Student: What is the target, and where does the binder sit on it?

Tutor: It is a PRC-barrel domain protein from Kribbella. The site combines a hydrophobic patch, exposed backbone flanked by charged side chains, and a proline-rich C-terminal tail. Every structure and binding effect we discuss is computed, not measured.

Student: The target sequence is: MNSDRGPEESSAHTLVRLADVALELADPADDVRGRKVVDRNGDQVGKVDGLIIDEAERRVRFLEVGSGGFLGLGEHKQLVPVEAITRVDEDAVHIAPERTQVAGGPAYDPDLEPERRYYDDVYTYYDYPPFGGPYPR

The starting minibinder, with 72 residues, is: MEVVLENLEEYASITYFKKGNFNLARQILEDGSYVYWVYRDGKLVREFISDKKIDFEELYKIELERYLRELR

Step one swaps a residue in the binder's second strand. What does Y16N do?

Tutor: Predicted binding is reduced. The tyrosine lies against target E83, Y128 and P129, and a small, polar asparagine probably cannot cover that surface. The variant has no reliable placement on the target, so its contacts are unknown. The start remains the baseline, the best design so far, on which each step builds.

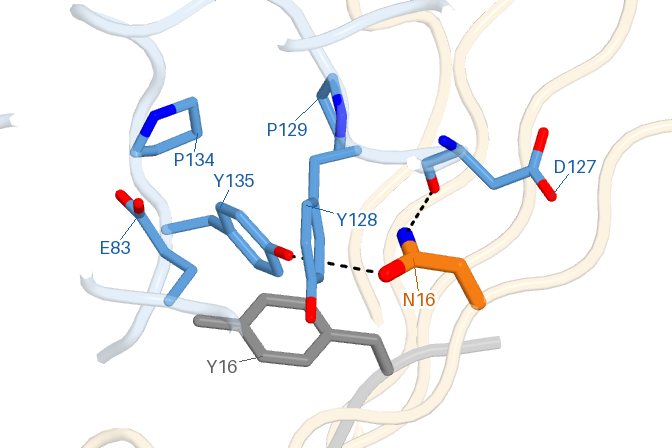
Y16N near target E83, Y128 and P129, with the old side chain gray, the new one orange and target residues blue. The close-ups each come from a single predicted structure, whose polar contacts are dashed; the discussion ignores those that don't recur across predictions.

Student: What about E10F in the first helix, W37E in the fourth strand and G42I in a loop?

Tutor: Together they give a predicted loss. Binder E10 and W37 rest on target P136 and P134 respectively, while binder G42 grazes target P130. The new arrangement is uncertain. Trading an aromatic ring for a charge beside proline could hurt, but no single swap can be blamed.

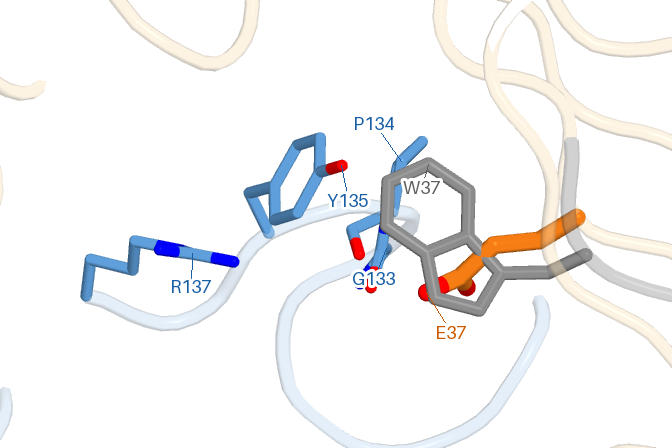
W37E beside target G133, P134, Y135 and R137.

Student: How does L5D, in the first strand, fare?

Tutor: The modelled interface deteriorates sharply. The leucine only brushes target A26, R58 and R59, and the variant cannot be placed with confidence, so contacts do not explain a loss this large. Aspartate's poor fit in strands may contribute.

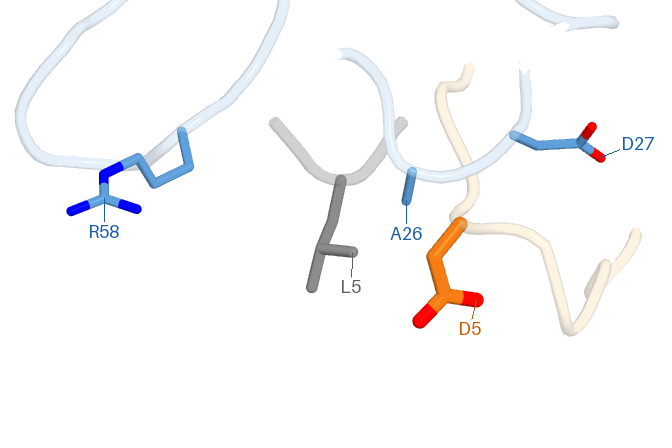
L5D laid onto the earlier pose, near target A26, D27 and R58.

Student: And Y16K?

Tutor: That is a predicted loss. Lysine could in principle pair with target E83, but no dependable pose supports this. Since asparagine also falls short, I infer that the ring's broad contact with target Y128 and P129 is what suits this position.

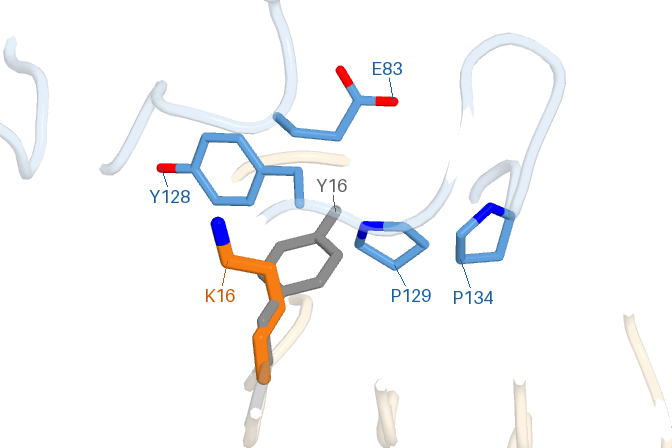
Y16K overlaid on the earlier pose, with target E83, Y128, P129 and P134.

Student: What happens with V3K in the first strand?

Tutor: Predicted binding is improved, and this becomes the baseline. The valine makes a backbone hydrogen bond to target R58. The lysine instead forms a salt bridge with target E24 and lies against target A26, while binder V4 gains contact with target E24 and I53. A long chain with a positive tip seems well matched to this acidic loop.

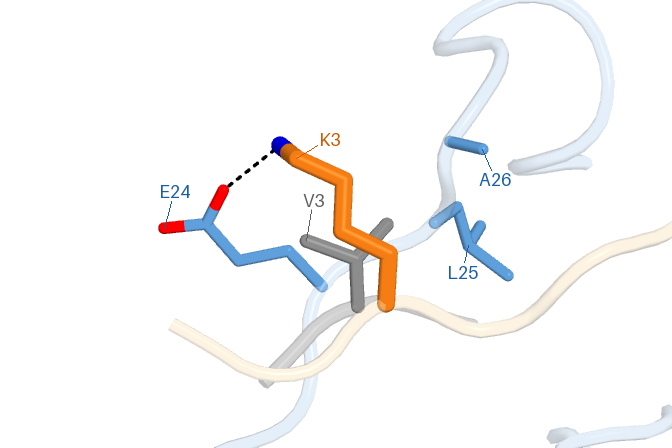
V3K beside target E24, L25 and A26.

Student: The next step combines L8R, E9N and Y11L in the first helix. What follows?

Tutor: A large predicted loss. In the baseline, binder L8 nestles among target D30, V32, V60, V82 and I85. Binder E9 meets target V88, and binder Y11 spans target V82, E83 and P136. The variant's position is unresolved. Burying arginine in a greasy patch is a plausible cause, though the other swaps may share the cost.

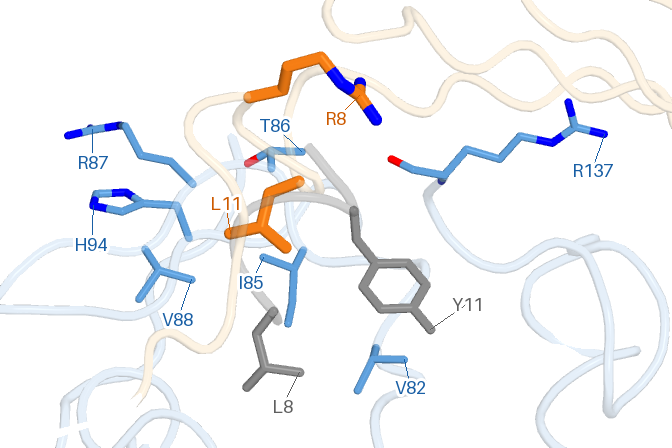
Y11L and L8R laid onto the earlier pose, near target V82, I85, T86 and V88.

Student: What about E10I and Y16I, with E47W in the fifth strand?

Tutor: Predicted binding is greatly reduced, with no trustworthy pose. The swaps replace the glutamate beside target P136, the ring against target Y128 and P129, and the charge that lets binder E47 pair with target R137. The result agrees with the earlier swaps of binder Y16, but does not isolate the salt bridge's value.

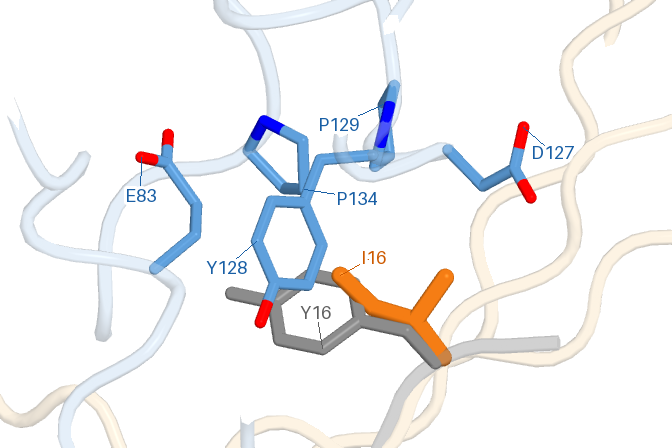
Y16I overlaid on the earlier pose, near target E83, Y128 and P129.

Student: And Q27M, in the third strand?

Tutor: The modelled interface deteriorates. The glutamine lies along target P136 and R137 and hydrogen bonds to the latter's backbone. Methionine is similar in length but lacks the amide, so losing that bond is a reasonable explanation, although the new contacts are uncertain.

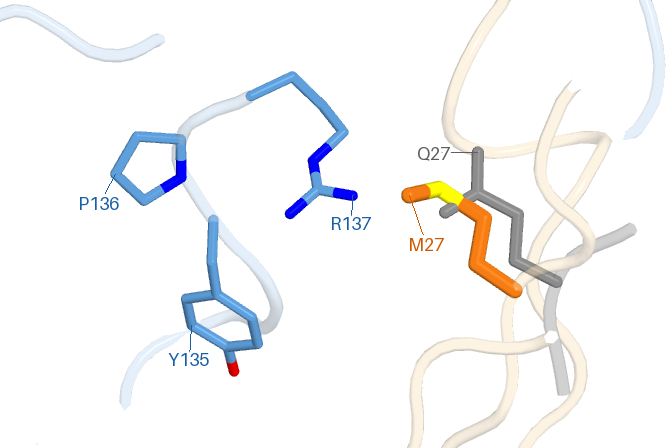
Q27M beside target Y135, P136 and R137.

Student: What does L8Q do alone?

Tutor: It causes a large predicted loss and leaves the binder without a convincing placement. The leucine's neighbors include target V32, V60, V82 and I85, whose side chains offer an amide no hydrogen bonds. This single swap suggests that the position needs a hydrophobic anchor.

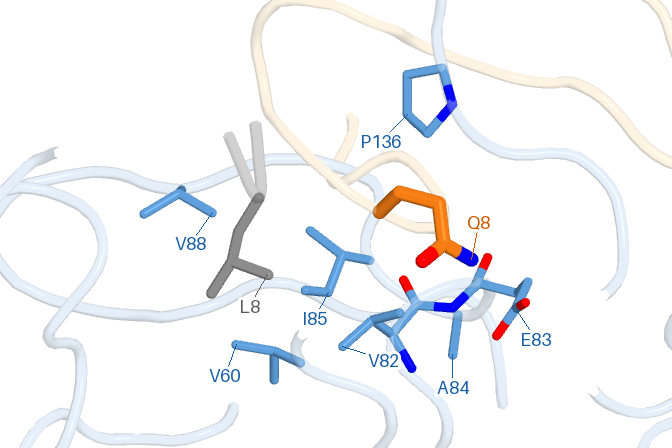
L8Q laid onto the earlier pose, among target V60, V82, I85 and V88.

Student: How about E6G, in the loop before that helix?

Tutor: The modelled interface improves, so E6G joins V3K in the baseline. The glutamate pairs with target R59 and touches target V60, whereas the glycine makes a backbone hydrogen bond to target D30. Binder N7 gains one there too, and binder L5 now contacts target R59 and bonds backbone to backbone with target V60. Glycine's flexibility may let the main chain settle in, outweighing the lost salt bridge.

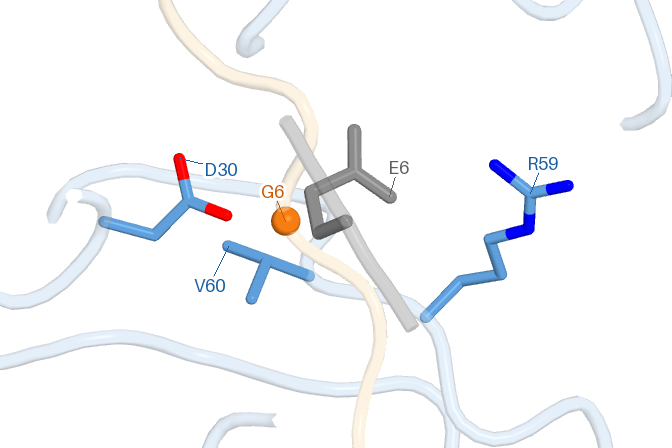
E6G near target D30, R59 and V60.

Student: What comes of E9S?

Tutor: Predicted binding is essentially unchanged, and the baseline keeps its glutamate. Either residue touches target V88 from the helix, so that contact apparently needs neither length nor charge.

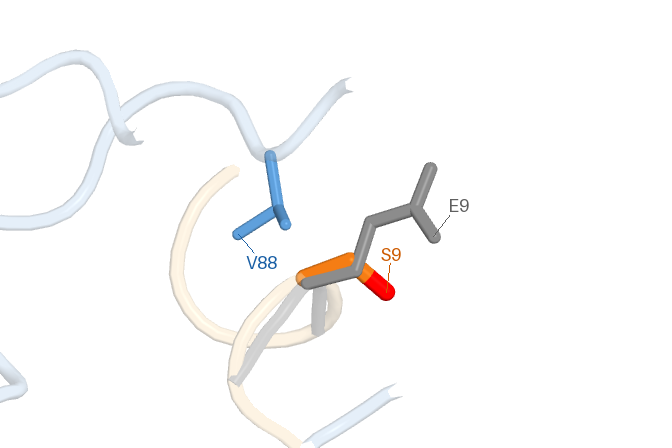
E9S beside target V88.

Student: And M1R at the N-terminus, together with L5W and E10G?

Tutor: They bring a predicted gain, and all three enter the baseline. Binder R1 rests against target E24, which methionine hardly reaches. Binder W5 keeps the backbone bonds to target R58 and V60, while its packing shifts from target R59 to A26 and R58. Binder G10 largely gives up target P136.

Elsewhere, binder K3 gains a backbone bond to target R58 and binder A12 meets target I85, while binder V4, L8 and E9 lose touch with target L23, V60 and V88 respectively. This step alone cannot apportion the credit.

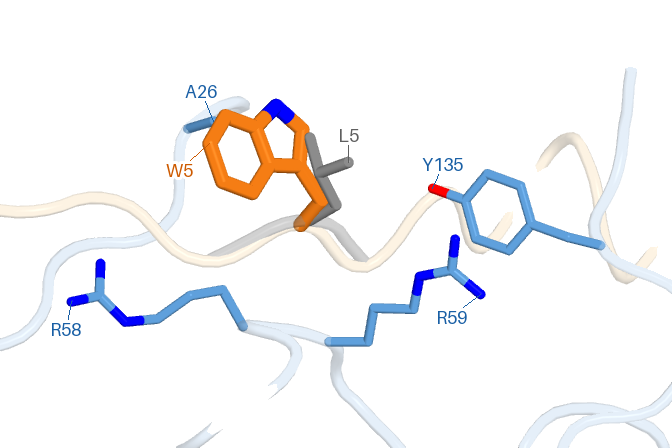
L5W near target A26, R58, R59 and Y135.

Student: What if W5L puts the leucine back?

Tutor: Predicted binding is reduced. Leucine retains both backbone bonds and touches target Y135, but loses the packing against target A26 and R58. Binder K3 also loses its bond to target R58, and gains such as a salt bridge from binder R1 to target E24 do not compensate. This isolates a benefit of tryptophan, probably its broad ring lying along the arginine.

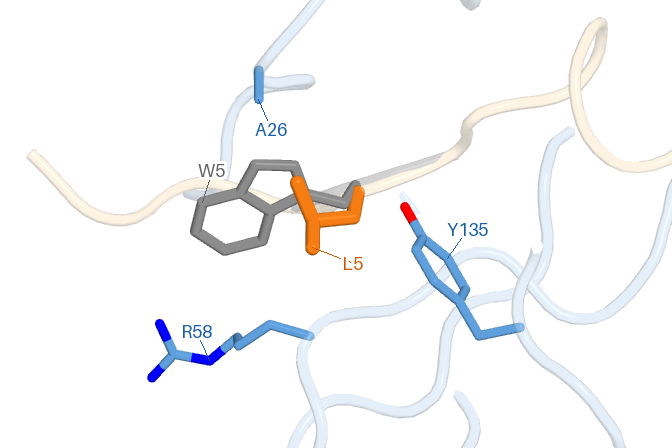
W5L beside target A26, R58 and Y135.

Student: How does L29E, in the third strand, turn out?

Tutor: As a predicted loss. The glutamate forms a salt bridge with target R137, which leucine only skims, and binder L8 regains target V60. However, binder K3 loses its bond to target R58, and binder A12 leaves target I85. A new charge pair may be outweighed by shifts elsewhere.

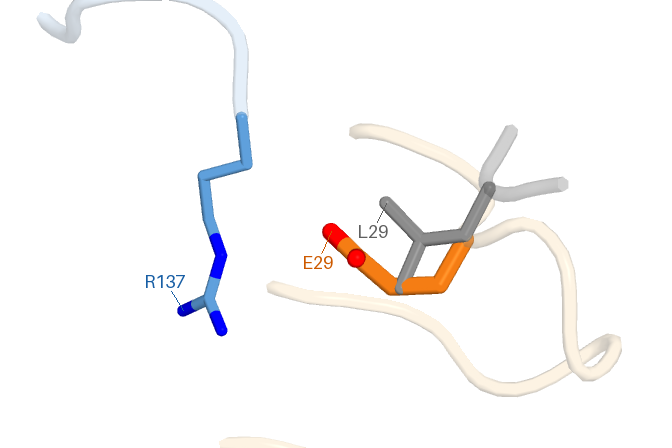
L29E next to target R137.

Student: And Y39L, in the fourth strand?

Tutor: Here the modelled interface deteriorates. Tyrosine covers target P129, P130, G133 and P134, whereas leucine reaches only P134. Binder N23 also loses its bond to the backbone of target D127. Despite some added contacts around the binder's first helix, a flat ring appears to suit these prolines better.

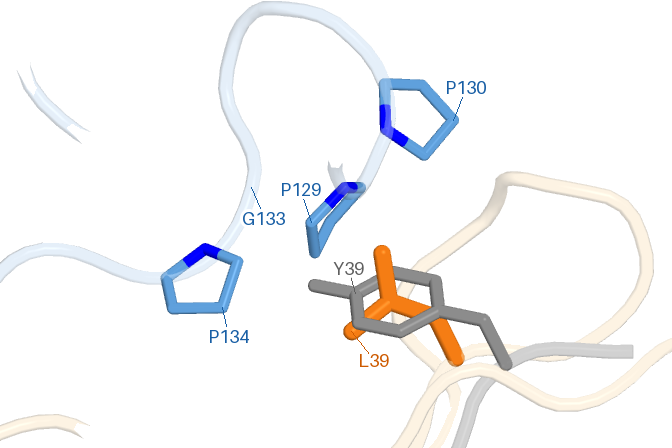
Y39L against target P129, P130, G133 and P134.

Student: What does N23Q do in the third strand?

Tutor: It reduces predicted binding. The longer amide still touches target P129, but its hydrogen bond moves from the backbone of target D127 to that of Y128. Binder K18 even gains a salt bridge with target D127, and binder N7 a bond to target P136, so the contacts do not readily explain the loss.

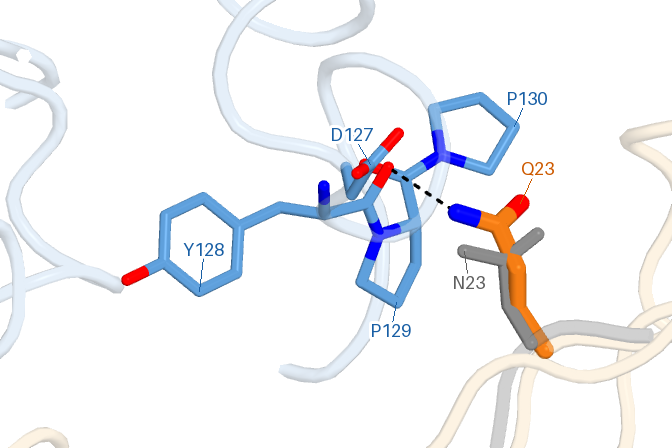
N23Q near target D127, Y128, P129 and P130.

Student: What about W5K, L8S and Q27Y together?

Tutor: The predicted loss is large, and the new contacts cannot be assigned. Gone are the ring on target A26 and R58, the leucine among target V32, V82 and I85, and the amide bonded to target R137. Each position is sensitive to other single swaps, so all three may contribute.

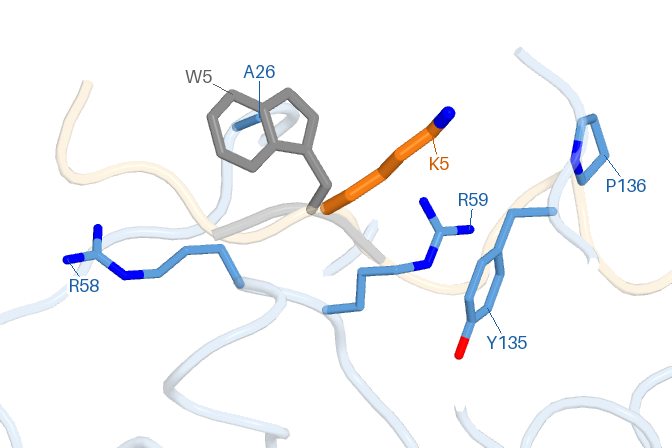
W5K near target A26, R58, R59 and Y135.

Student: And A12R in the first helix, with Q27I and the fifth-strand swap I49Q?

Tutor: Predicted binding is reduced. Alanine fits against target I85 and T86, which arginine scarcely contacts. Binder I27 meets target P134 in place of P136 and R137, losing the hydrogen bond. Binder Q49 makes no lasting contact, where isoleucine grazes target R137. The first two changes look likelier causes, but neither is isolated.

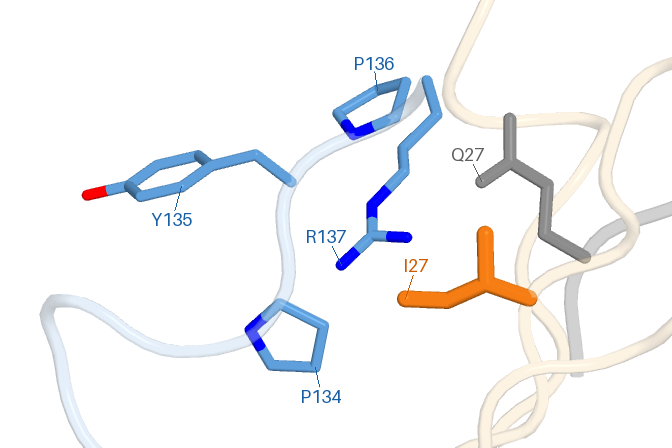
Q27I beside target P134, Y135, P136 and R137.

Student: Which design comes out best overall?

Tutor: The baseline carrying M1R, V3K, L5W, E6G and E10G. It shows a large predicted gain over the start, with a confidently modelled interface.

Its sequence is: REKVWGNLEGYASITYFKKGNFNLARQILEDGSYVYWVYRDGKLVREFISDKKIDFEELYKIELERYLRELR

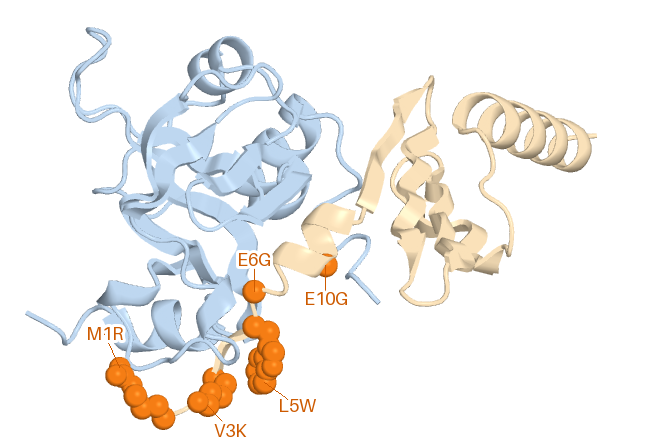
The final complex, with the target pale blue, the binder pale orange and side chains that differ from the start as orange spheres.

Student: So what does this target want from a binder?

Tutor: The predictions favor an N-terminal stretch that pairs with the backbone of target E24, A26, R58 and V60. Within it, they prefer lysine at binder position 3 facing target E24, tryptophan at 5 over target A26 and R58, and glycine at 6 beside target D30. They also favor leucine at binder position 8 in the patch formed by target V32, V82 and I85.

Along the target's tail, they favor aromatic rings at binder positions 16 and 39, and amides that reach the backbone: asparagine at 23 and glutamine at 27. Binder Y11, A12, W37 and E47 also make contacts, but are changed only in combinations, while position 9 tolerates serine.

They argue against polar residues at binder position 8, aspartate at 5, removing the rings that cover the prolines, and assuming that an extra salt bridge must help.